Side-chain replacements in a nanobody against a rhodanese domain-containing protein

The target was a rhodanese domain-containing protein from Eubacteriales, possibly just one domain of it. All structures and changes in binding described here were computed, not measured.

Target sequence: MREEKLLNYLKTSCHGRENRKSGRELARTLGIHVKDLQKLVKRLRKKKKPIASDQYGYYYAATAAELCDSMDFLQGMADGLMEDIRNMRGSLNSYREKEGEQNG

Starting nanobody (VHH), numbered sequentially along the chain: QVQLVESGGGLVQPGGSLRLSCAASGFPISTKKMSWVRQAPGEGFEWVSSISRYGVTTDGDSAKGRFTTSRDDAKNTLYLQMSNLQPEDTGVYYCATAKYIGSGYEYDSWGQGTQVTVSS

Predicted complex (target, then binder):
Amino acid sequence: MREEKLLNYLKTSCHGRENRKSGRELARTLGIHVKDLQKLVKRLRKKKKPIASDQYGYYYAATAAELCDSMDFLQGMADGLMEDIRNMRGSLNSYREKEGEQNG
Amino acid sequence: QVQLVESGGGLVQPGGSLRLSCAASGFPISTKKMSWVRQAPGEGFEWVSSISRYGVTTDGDSAKGRFTTSRDDAKNTLYLQMSNLQPEDTGVYYCATAKYIGSGYEYDSWGQGTQVTVSS
């Protein structure tokens, strides 16, 4: 119900990148929280619906090129997270304990 | 080290054809959106065409119907097949890695360019 409602709204009112709408606006229109919107988008993508997004909002991709740009944007975010994790792992050395035992 | 090296330019008569190559090193070419961009003498840069990391091509107005962008992942090489060349196609042709940033595209690595000259 909510998932189908989001899909139909995106197809009719947010078709193509120039008609993208922010997550806040979509959540308000559907009467749900932004975090619930994110879950619905994830489920639609799992069903292979071409729900595109970038930092400005969500839209139903009108072309393969639009979808590819959105996938590249998402890949950039994923790459950034992986870099953060890698950098954080590099700081683990500062937590080494002498002899590996606690007083005890 | 990311490196892009263009080749295949030259002098050609109007109506002629050329195939440009862009050899990439330091990264798998299939992991980035790649673009061809050209610069005519005394002009700014003009986007010619792009290929997504997923193989989807998009052509600029100057390229439609005449130029074909392709990629050979095994050779780590981008190609631009140009046909029916006209004097207004004269310029230096560059390959570049491109990133979609929501408000447009950003080019972050460039080759040195290869000269294409179309004259009778």

In the starting model, CDR2 lay against a target helix. Its S52, Y54 and V56 gathered around target C68, while R53 formed a salt bridge with target D72. K33 in CDR1 paired with target D69, which also accepted a hydrogen bond from Y105 in CDR3. Binder residues Y100 to G102 reached toward target R17, R20, D54 and Q55. Each trial placed replacements in the template, the best design so far, and was compared with it.

Trial 1. T57→V changed a CDR2 residue with no lasting target contact, and S103→M a CDR3 residue that grazed target Y56. Against the target, this form was predicted to perform on a par with the template, which was kept. V57 remained out of contact, and M103 packed on target Y56 without evident benefit.

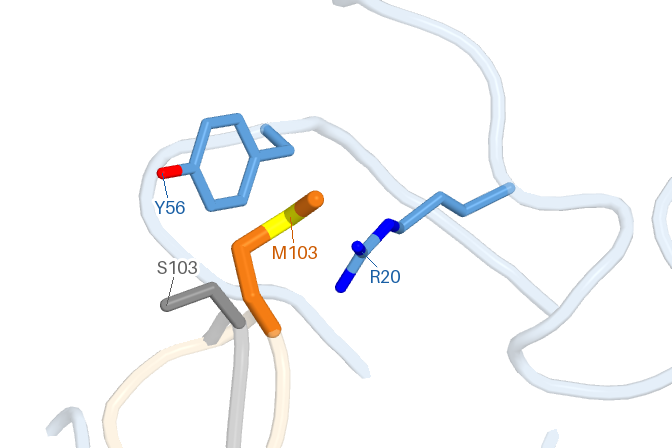
S103→M beside target R20 and Y56, with the old side chain gray, the new one orange and target residues blue. Throughout, dashed lines are the polar contacts of just the one model drawn; the text counts only contacts that most of the models share.

Trial 2. Y54→L, T58→E and Y100→F were combined. Y54 had rested on target C68 and M71, T58 had brushed A65, and Y100 had touched R17 and D69 and hydrogen-bonded to R20 and D54. The computed verdict was a severely impaired binder. No reliable pose emerged. Losing the ring at 54 or the hydroxyl at 100 could have contributed, as could the added charge.

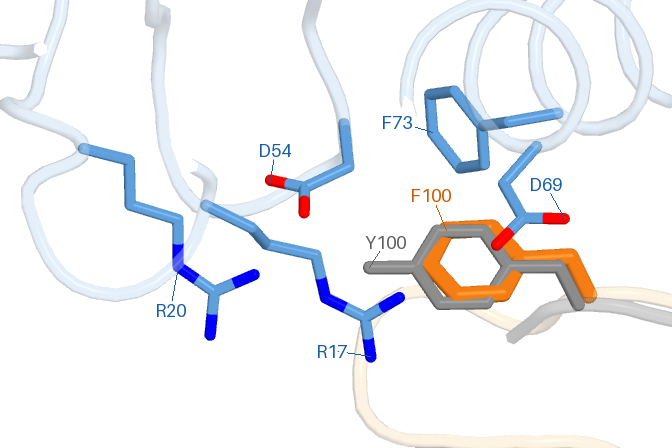
Y100→F with target R17, R20, D54, D69 and F73.

Trial 3. S52→V and V56→M altered residues lying on target C68. G102→Q and S103→L altered a glycine whose backbone bonded to target R20 and a serine skimming target Y56. The set seemed highly unfavorable to predicted binding. The complex could not be modelled with confidence. Every side chain had grown, so crowding was one possible cause.

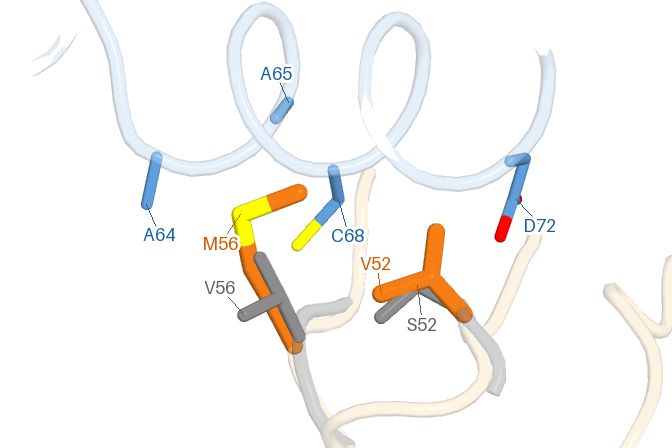
V56→M and S52→V, laid onto the template's pose, with target A64, A65, C68 and D72.

Trial 4. V56→M and Y100→F were paired, changing the valine on target A64 and C68 and the tyrosine bonded to target R20 and D54. This form was predicted to perform far worse than the template and had no dependable pose. Phenylalanine cannot make tyrosine's hydroxyl bonds, and methionine is longer and more flexible than valine, so either might have been responsible.

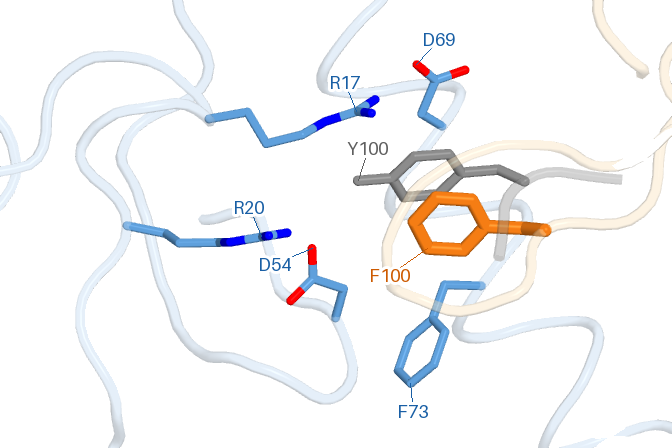
Y100→F among target R17, R20, D54, D69 and F73.

Trial 5. S52→Y, Y54→W, T58→S and S103→D came together. S52 had lain on target C68 and Y54 on C68 and M71, while T58 and S103 had only skimmed the target. The computed verdict was an improved binder, which became the template. Y52 spanned target A65, C68 and D69 and hydrogen-bonded to D69, and W54 extended to D72. S58 made no steady contact and D103 only faint ones. Binder K33 lost its salt bridge, Y100 moved from target R17 and R20 toward F73, and Y105 engaged D72. Broader aromatic coverage of the helix plausibly helped, although no replacement was tested alone.

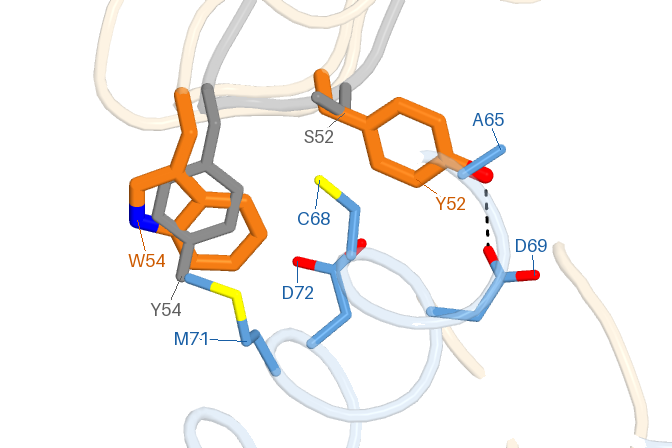
Y54→W and S52→Y with target A65, C68, D69, M71 and D72.

Trial 6. W54→N replaced the ring on target C68, M71 and D72, and Y100→F changed a residue now resting on target D72 and F73. The pair appeared very damaging to predicted binding, leaving no trustworthy pose. Small, polar asparagine probably covered the cysteine and methionine poorly. Y100 had no hydrogen bond to the target in this template, so contacts offered little reason for phenylalanine to hurt.

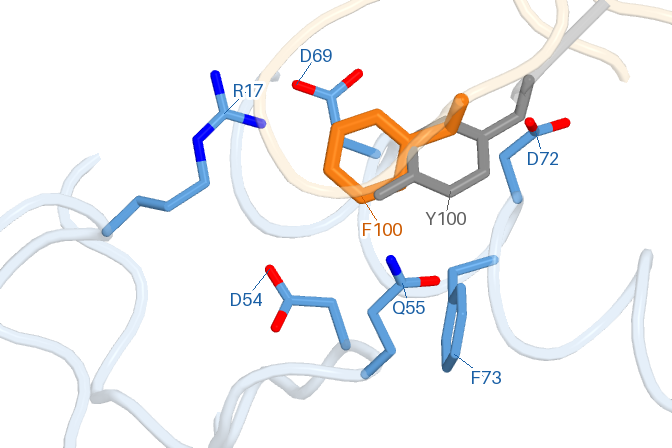
Y100→F with target R17, D54, Q55, D69, D72 and F73.

Trial 7. V56→F enlarged the residue on target A64 and C68, and G102→P replaced a glycine whose backbone now bonded to target Q55. This form was predicted to perform worse than the template. F56 and P102 kept those same contacts, which therefore did not explain the decline. Proline's restricted backbone or the ring's bulk may have introduced strain.

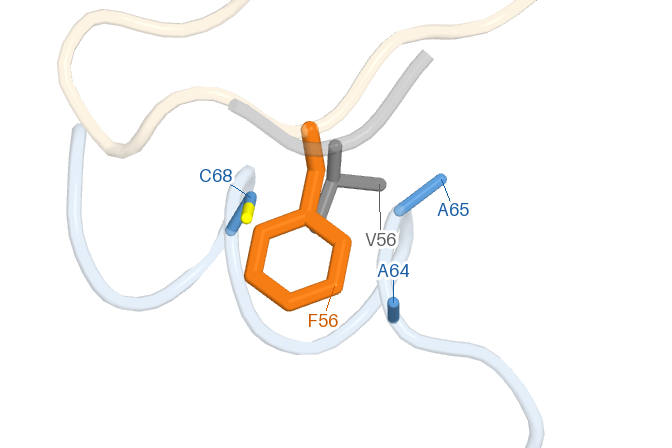
V56→F with target A64, A65 and C68.

Trial 8. R53→Q, V56→Y and G102→I were combined. R53 had paired with target D72 and leaned on Q75, V56 had covered A64 and C68, and G102 had bonded to Q55. The computed verdict was a greatly impaired binder. Q53 made a neutral hydrogen bond to target D72 in place of the salt bridge, binder Y56 found no new partners, and I102 lost the backbone bond. Weaker polar anchoring was a likely contributor.

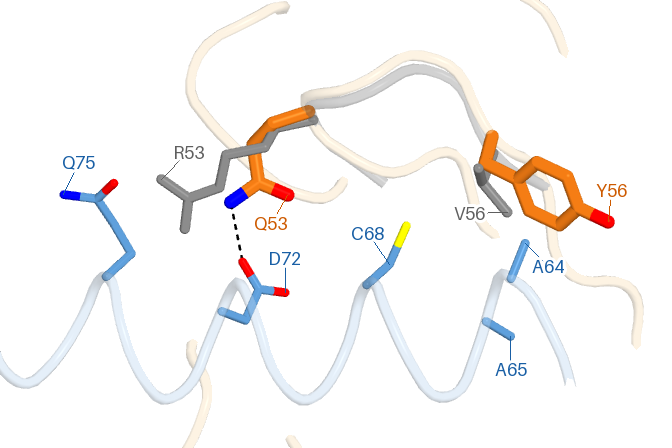
V56→Y and R53→Q with target A64, A65, C68, D72 and Q75.

Trial 9. K32→Y in CDR1 and S58→V in CDR2 changed residues with no steady target contact. They seemed favorable to predicted binding and entered the template. Y32 stayed out of contact, and V58 just reached target A65. Binder W54 traded packing on target D72 for a hydrogen bond to it and settled on Q75, while R53 lost its salt bridge. The benefit may have been indirect, through the seating of the loops.

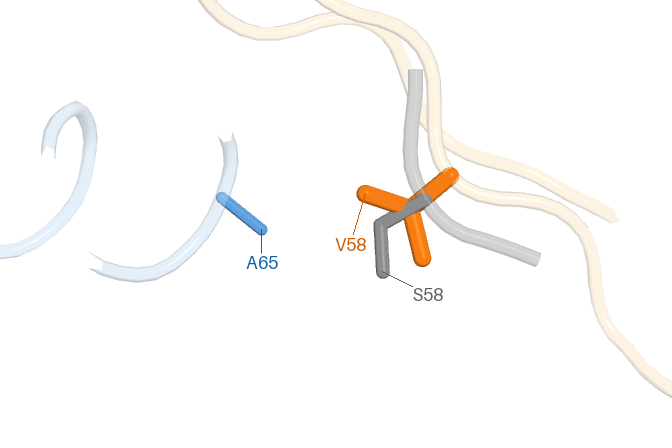
S58→V beside target A65.

Trial 10. Y52→R, R53→S and Y100→V replaced the tyrosine on target A65, C68 and D69, the arginine on Q75, and the tyrosine on D72 and F73. This form was predicted to perform much worse than the template and could not be placed reliably. Arginine might have complemented target D69, but the loss of both rings probably outweighed any such attraction.

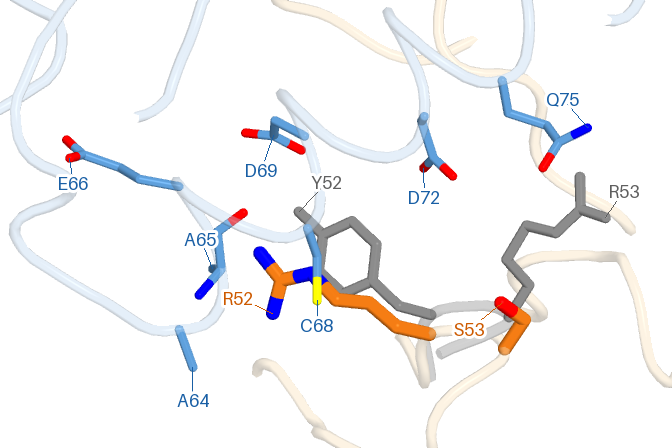
Y52→R and R53→S, laid onto the template's pose, with target A65, C68, D69, D72 and Q75.

Trial 11. Y52→S, W54→Y and D103→S restored starting residues. Y52 and W54 had flanked target C68 and bonded to D69 and D72 respectively, while D103 had made only glancing contacts. The computed verdict was a badly impaired binder with no convincing pose. This supported the value of the large CDR2 rings, although the accompanying change at 103 prevented a clean attribution.

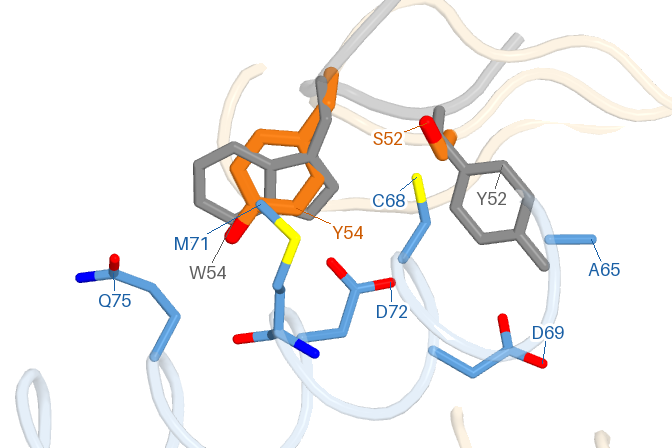
W54→Y and Y52→S with target A65, C68, D69, M71, D72 and Q75.

Trial 12. Y52→S and W54→F reduced the rings around target C68. Y100→S removed the ring on target D72 and F73, and G102→A changed the glycine bonded to Q55. The combination appeared strongly unfavorable to predicted binding, and its placement was uncertain. Much packing surface had gone, along with the indole NH that could bond to target D72, which probably left too little to anchor the loops.

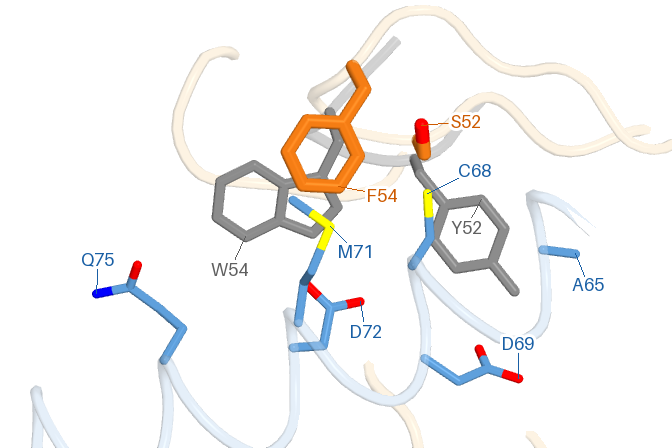
W54→F and Y52→S, laid onto the template's pose, with target C68, D69, M71 and D72.

Trial 13. Y52→F, R53→F, V58→Y and D103→S were tried together. Y52 had bonded to target D69, R53 had leaned on Q75, and the others had touched the target only lightly. This form was predicted to perform far below the template, with no credible pose. Extra rings were evidently not enough, perhaps because phenylalanine offered no hydrogen bond to this acidic helix.

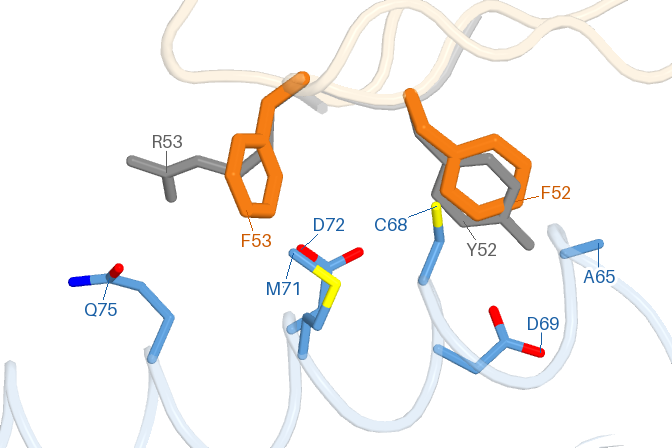
Y52→F and R53→F, laid onto the template's pose, with target C68, D69, D72 and Q75.

Trial 14. K33→G and I101→L changed residues that no longer held any steady target contact. D103→M changed one that brushed target R17, Q55 and Y56. The computed verdict was an improved binder, adopted as the template. The pose shifted: M103 packed on target D72 and F73, and the backbones of L101 and G102 bonded to D72, with G102 leaving Q55. Binder Y100 moved along to target Q75 and G76 and hydrogen-bonded to D79. Uncharged methionine plausibly suited this acidic and aromatic patch better than aspartate. It had brought no clear gain in trial 1, however, so its neighbors probably mattered too.

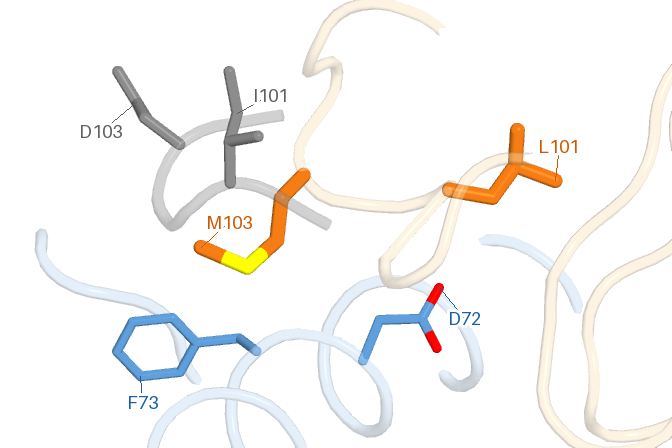
D103→M and I101→L with target D72 and F73, the old binder laid onto the new pose.

Trial 15. V56→K replaced the valine on target A64 and C68, and Y100→S the tyrosine on Q75, G76 and D79. They seemed very unfavorable to predicted binding, and no pose was well supported. Lysine brought charge to a nonpolar spot, and serine was probably too short to cover target G76 or reach D79.

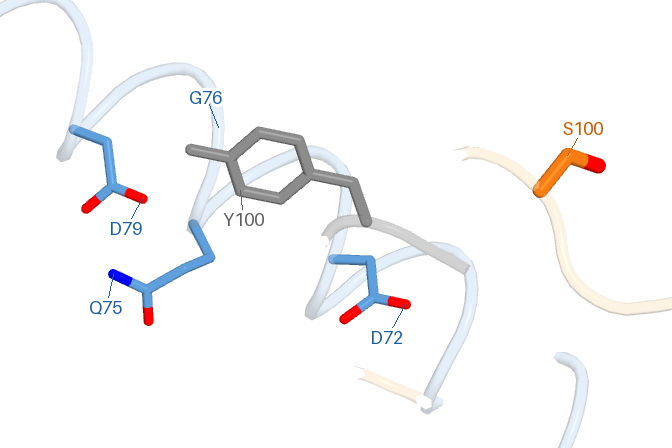
Y100→S, laid onto the template's pose, with target D72, Q75, G76 and D79.

Trial 16. R53→M, Y100→R and G102→P altered the residues touching target Q75, bonding to D79 and bonding to D72, respectively. This form was predicted to perform far worse than the template. M53 and R100 only grazed the target, and P102 lost contact. Binder L101 also lost its bond to target D72, and M103 left F73. Proline lacks a backbone NH and may have disrupted the whole loop tip.

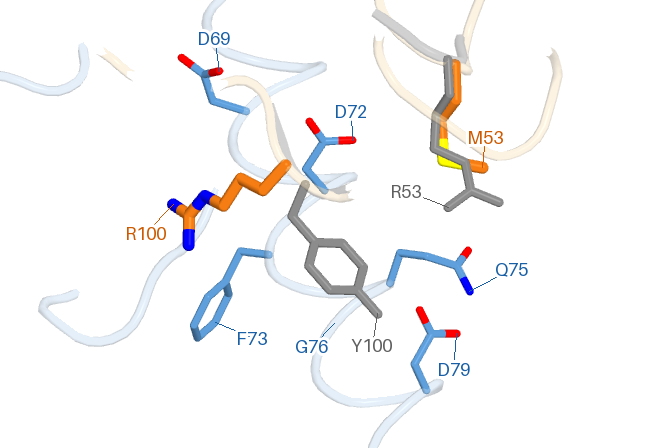
Y100→R and R53→M with target D69, D72, F73, Q75, G76 and D79.

Trial 17. V56→A trimmed the residue on target A64 and C68, while L101→M and G102→S changed those whose backbones bonded to target D72. The computed verdict was a heavily impaired binder without a reliable pose. Alanine may have left a gap, or the loop may have needed glycine's conformational freedom.

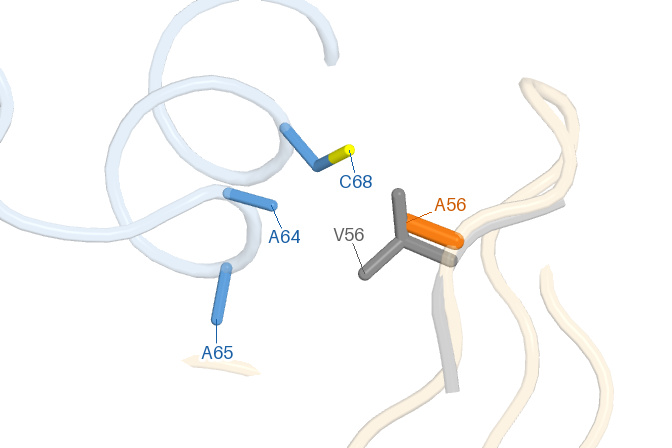
V56→A with target A64, A65 and C68.

Trial 18. Y52→M, V58→I, Y100→F and G102→S were combined. Y52 had bonded to target D69 and the backbone of A65, V58 had brushed A65, Y100 had bonded to D79, and G102 to D72. The set appeared highly unfavorable to predicted binding, and the binder could not be confidently positioned. Removing both tyrosine hydroxyls plausibly loosened both ends of the interface.

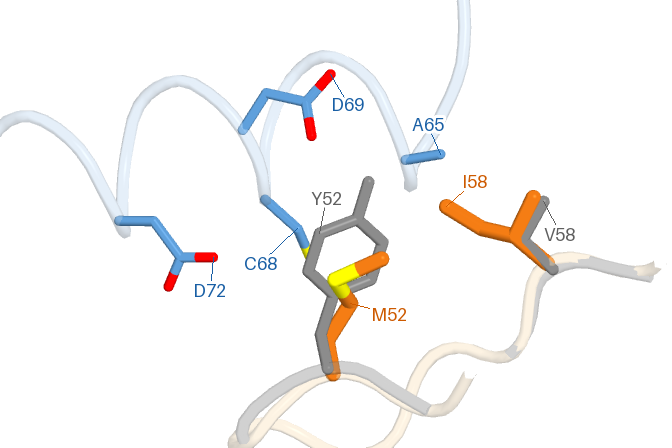
Y52→M and V58→I, laid onto the template's pose, with target A65, C68, D69 and D72.

The best design overall came from trial 14 and carried K32→Y, K33→G, S52→Y, Y54→W, T58→V, I101→L and S103→M relative to the start. It was predicted to bind far better than the starting design, with a confidently modelled interface.

Final sequence: QVQLVESGGGLVQPGGSLRLSCAASGFPISTYGMSWVRQAPGEGFEWVSSIYRWGVTVDGDSAKGRFTTSRDDAKNTLYLQMSNLQPEDTGVYYCATAKYLGMGYEYDSWGQGTQVTVSS

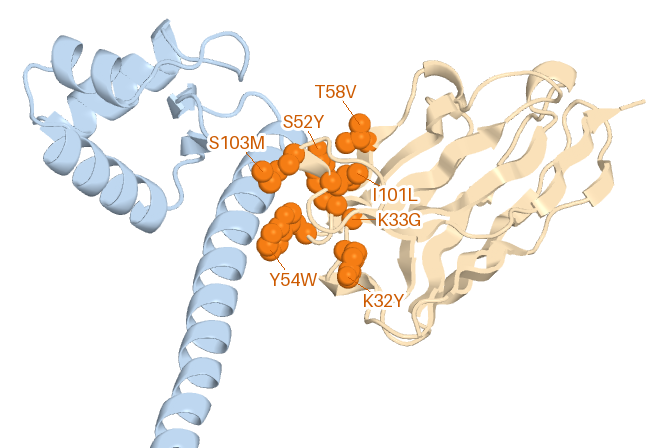
The final complex, with the target pale blue, the binder pale orange and side chains that differ from the start as orange spheres.

The predictions favored a binder covering the target's helical face from A64 to D79, with rings that both pack and hydrogen-bond. In CDR2, that meant tyrosine at 52 for target A65, C68 and D69, and tryptophan at 54 for C68, M71, D72 and Q75. Compact, nonpolar valine at 56 fitted target A64 and C68, and arginine at 53 lay along Q75. In CDR3, the models favored tyrosine at 100 reaching target D79, leucine and glycine at 101 and 102 presenting their backbone to D72, and methionine at 103 against F73. Although this face is acidic, the best design used hydrogen bonds there and no salt bridges.

The predictions argued against shrinking the binder's interface rings or removing their hydrogen-bonding groups, resizing or charging V56, and replacing R53 or G102. Because replacements always came in groups, these preferences were inferences from combinations rather than isolated effects.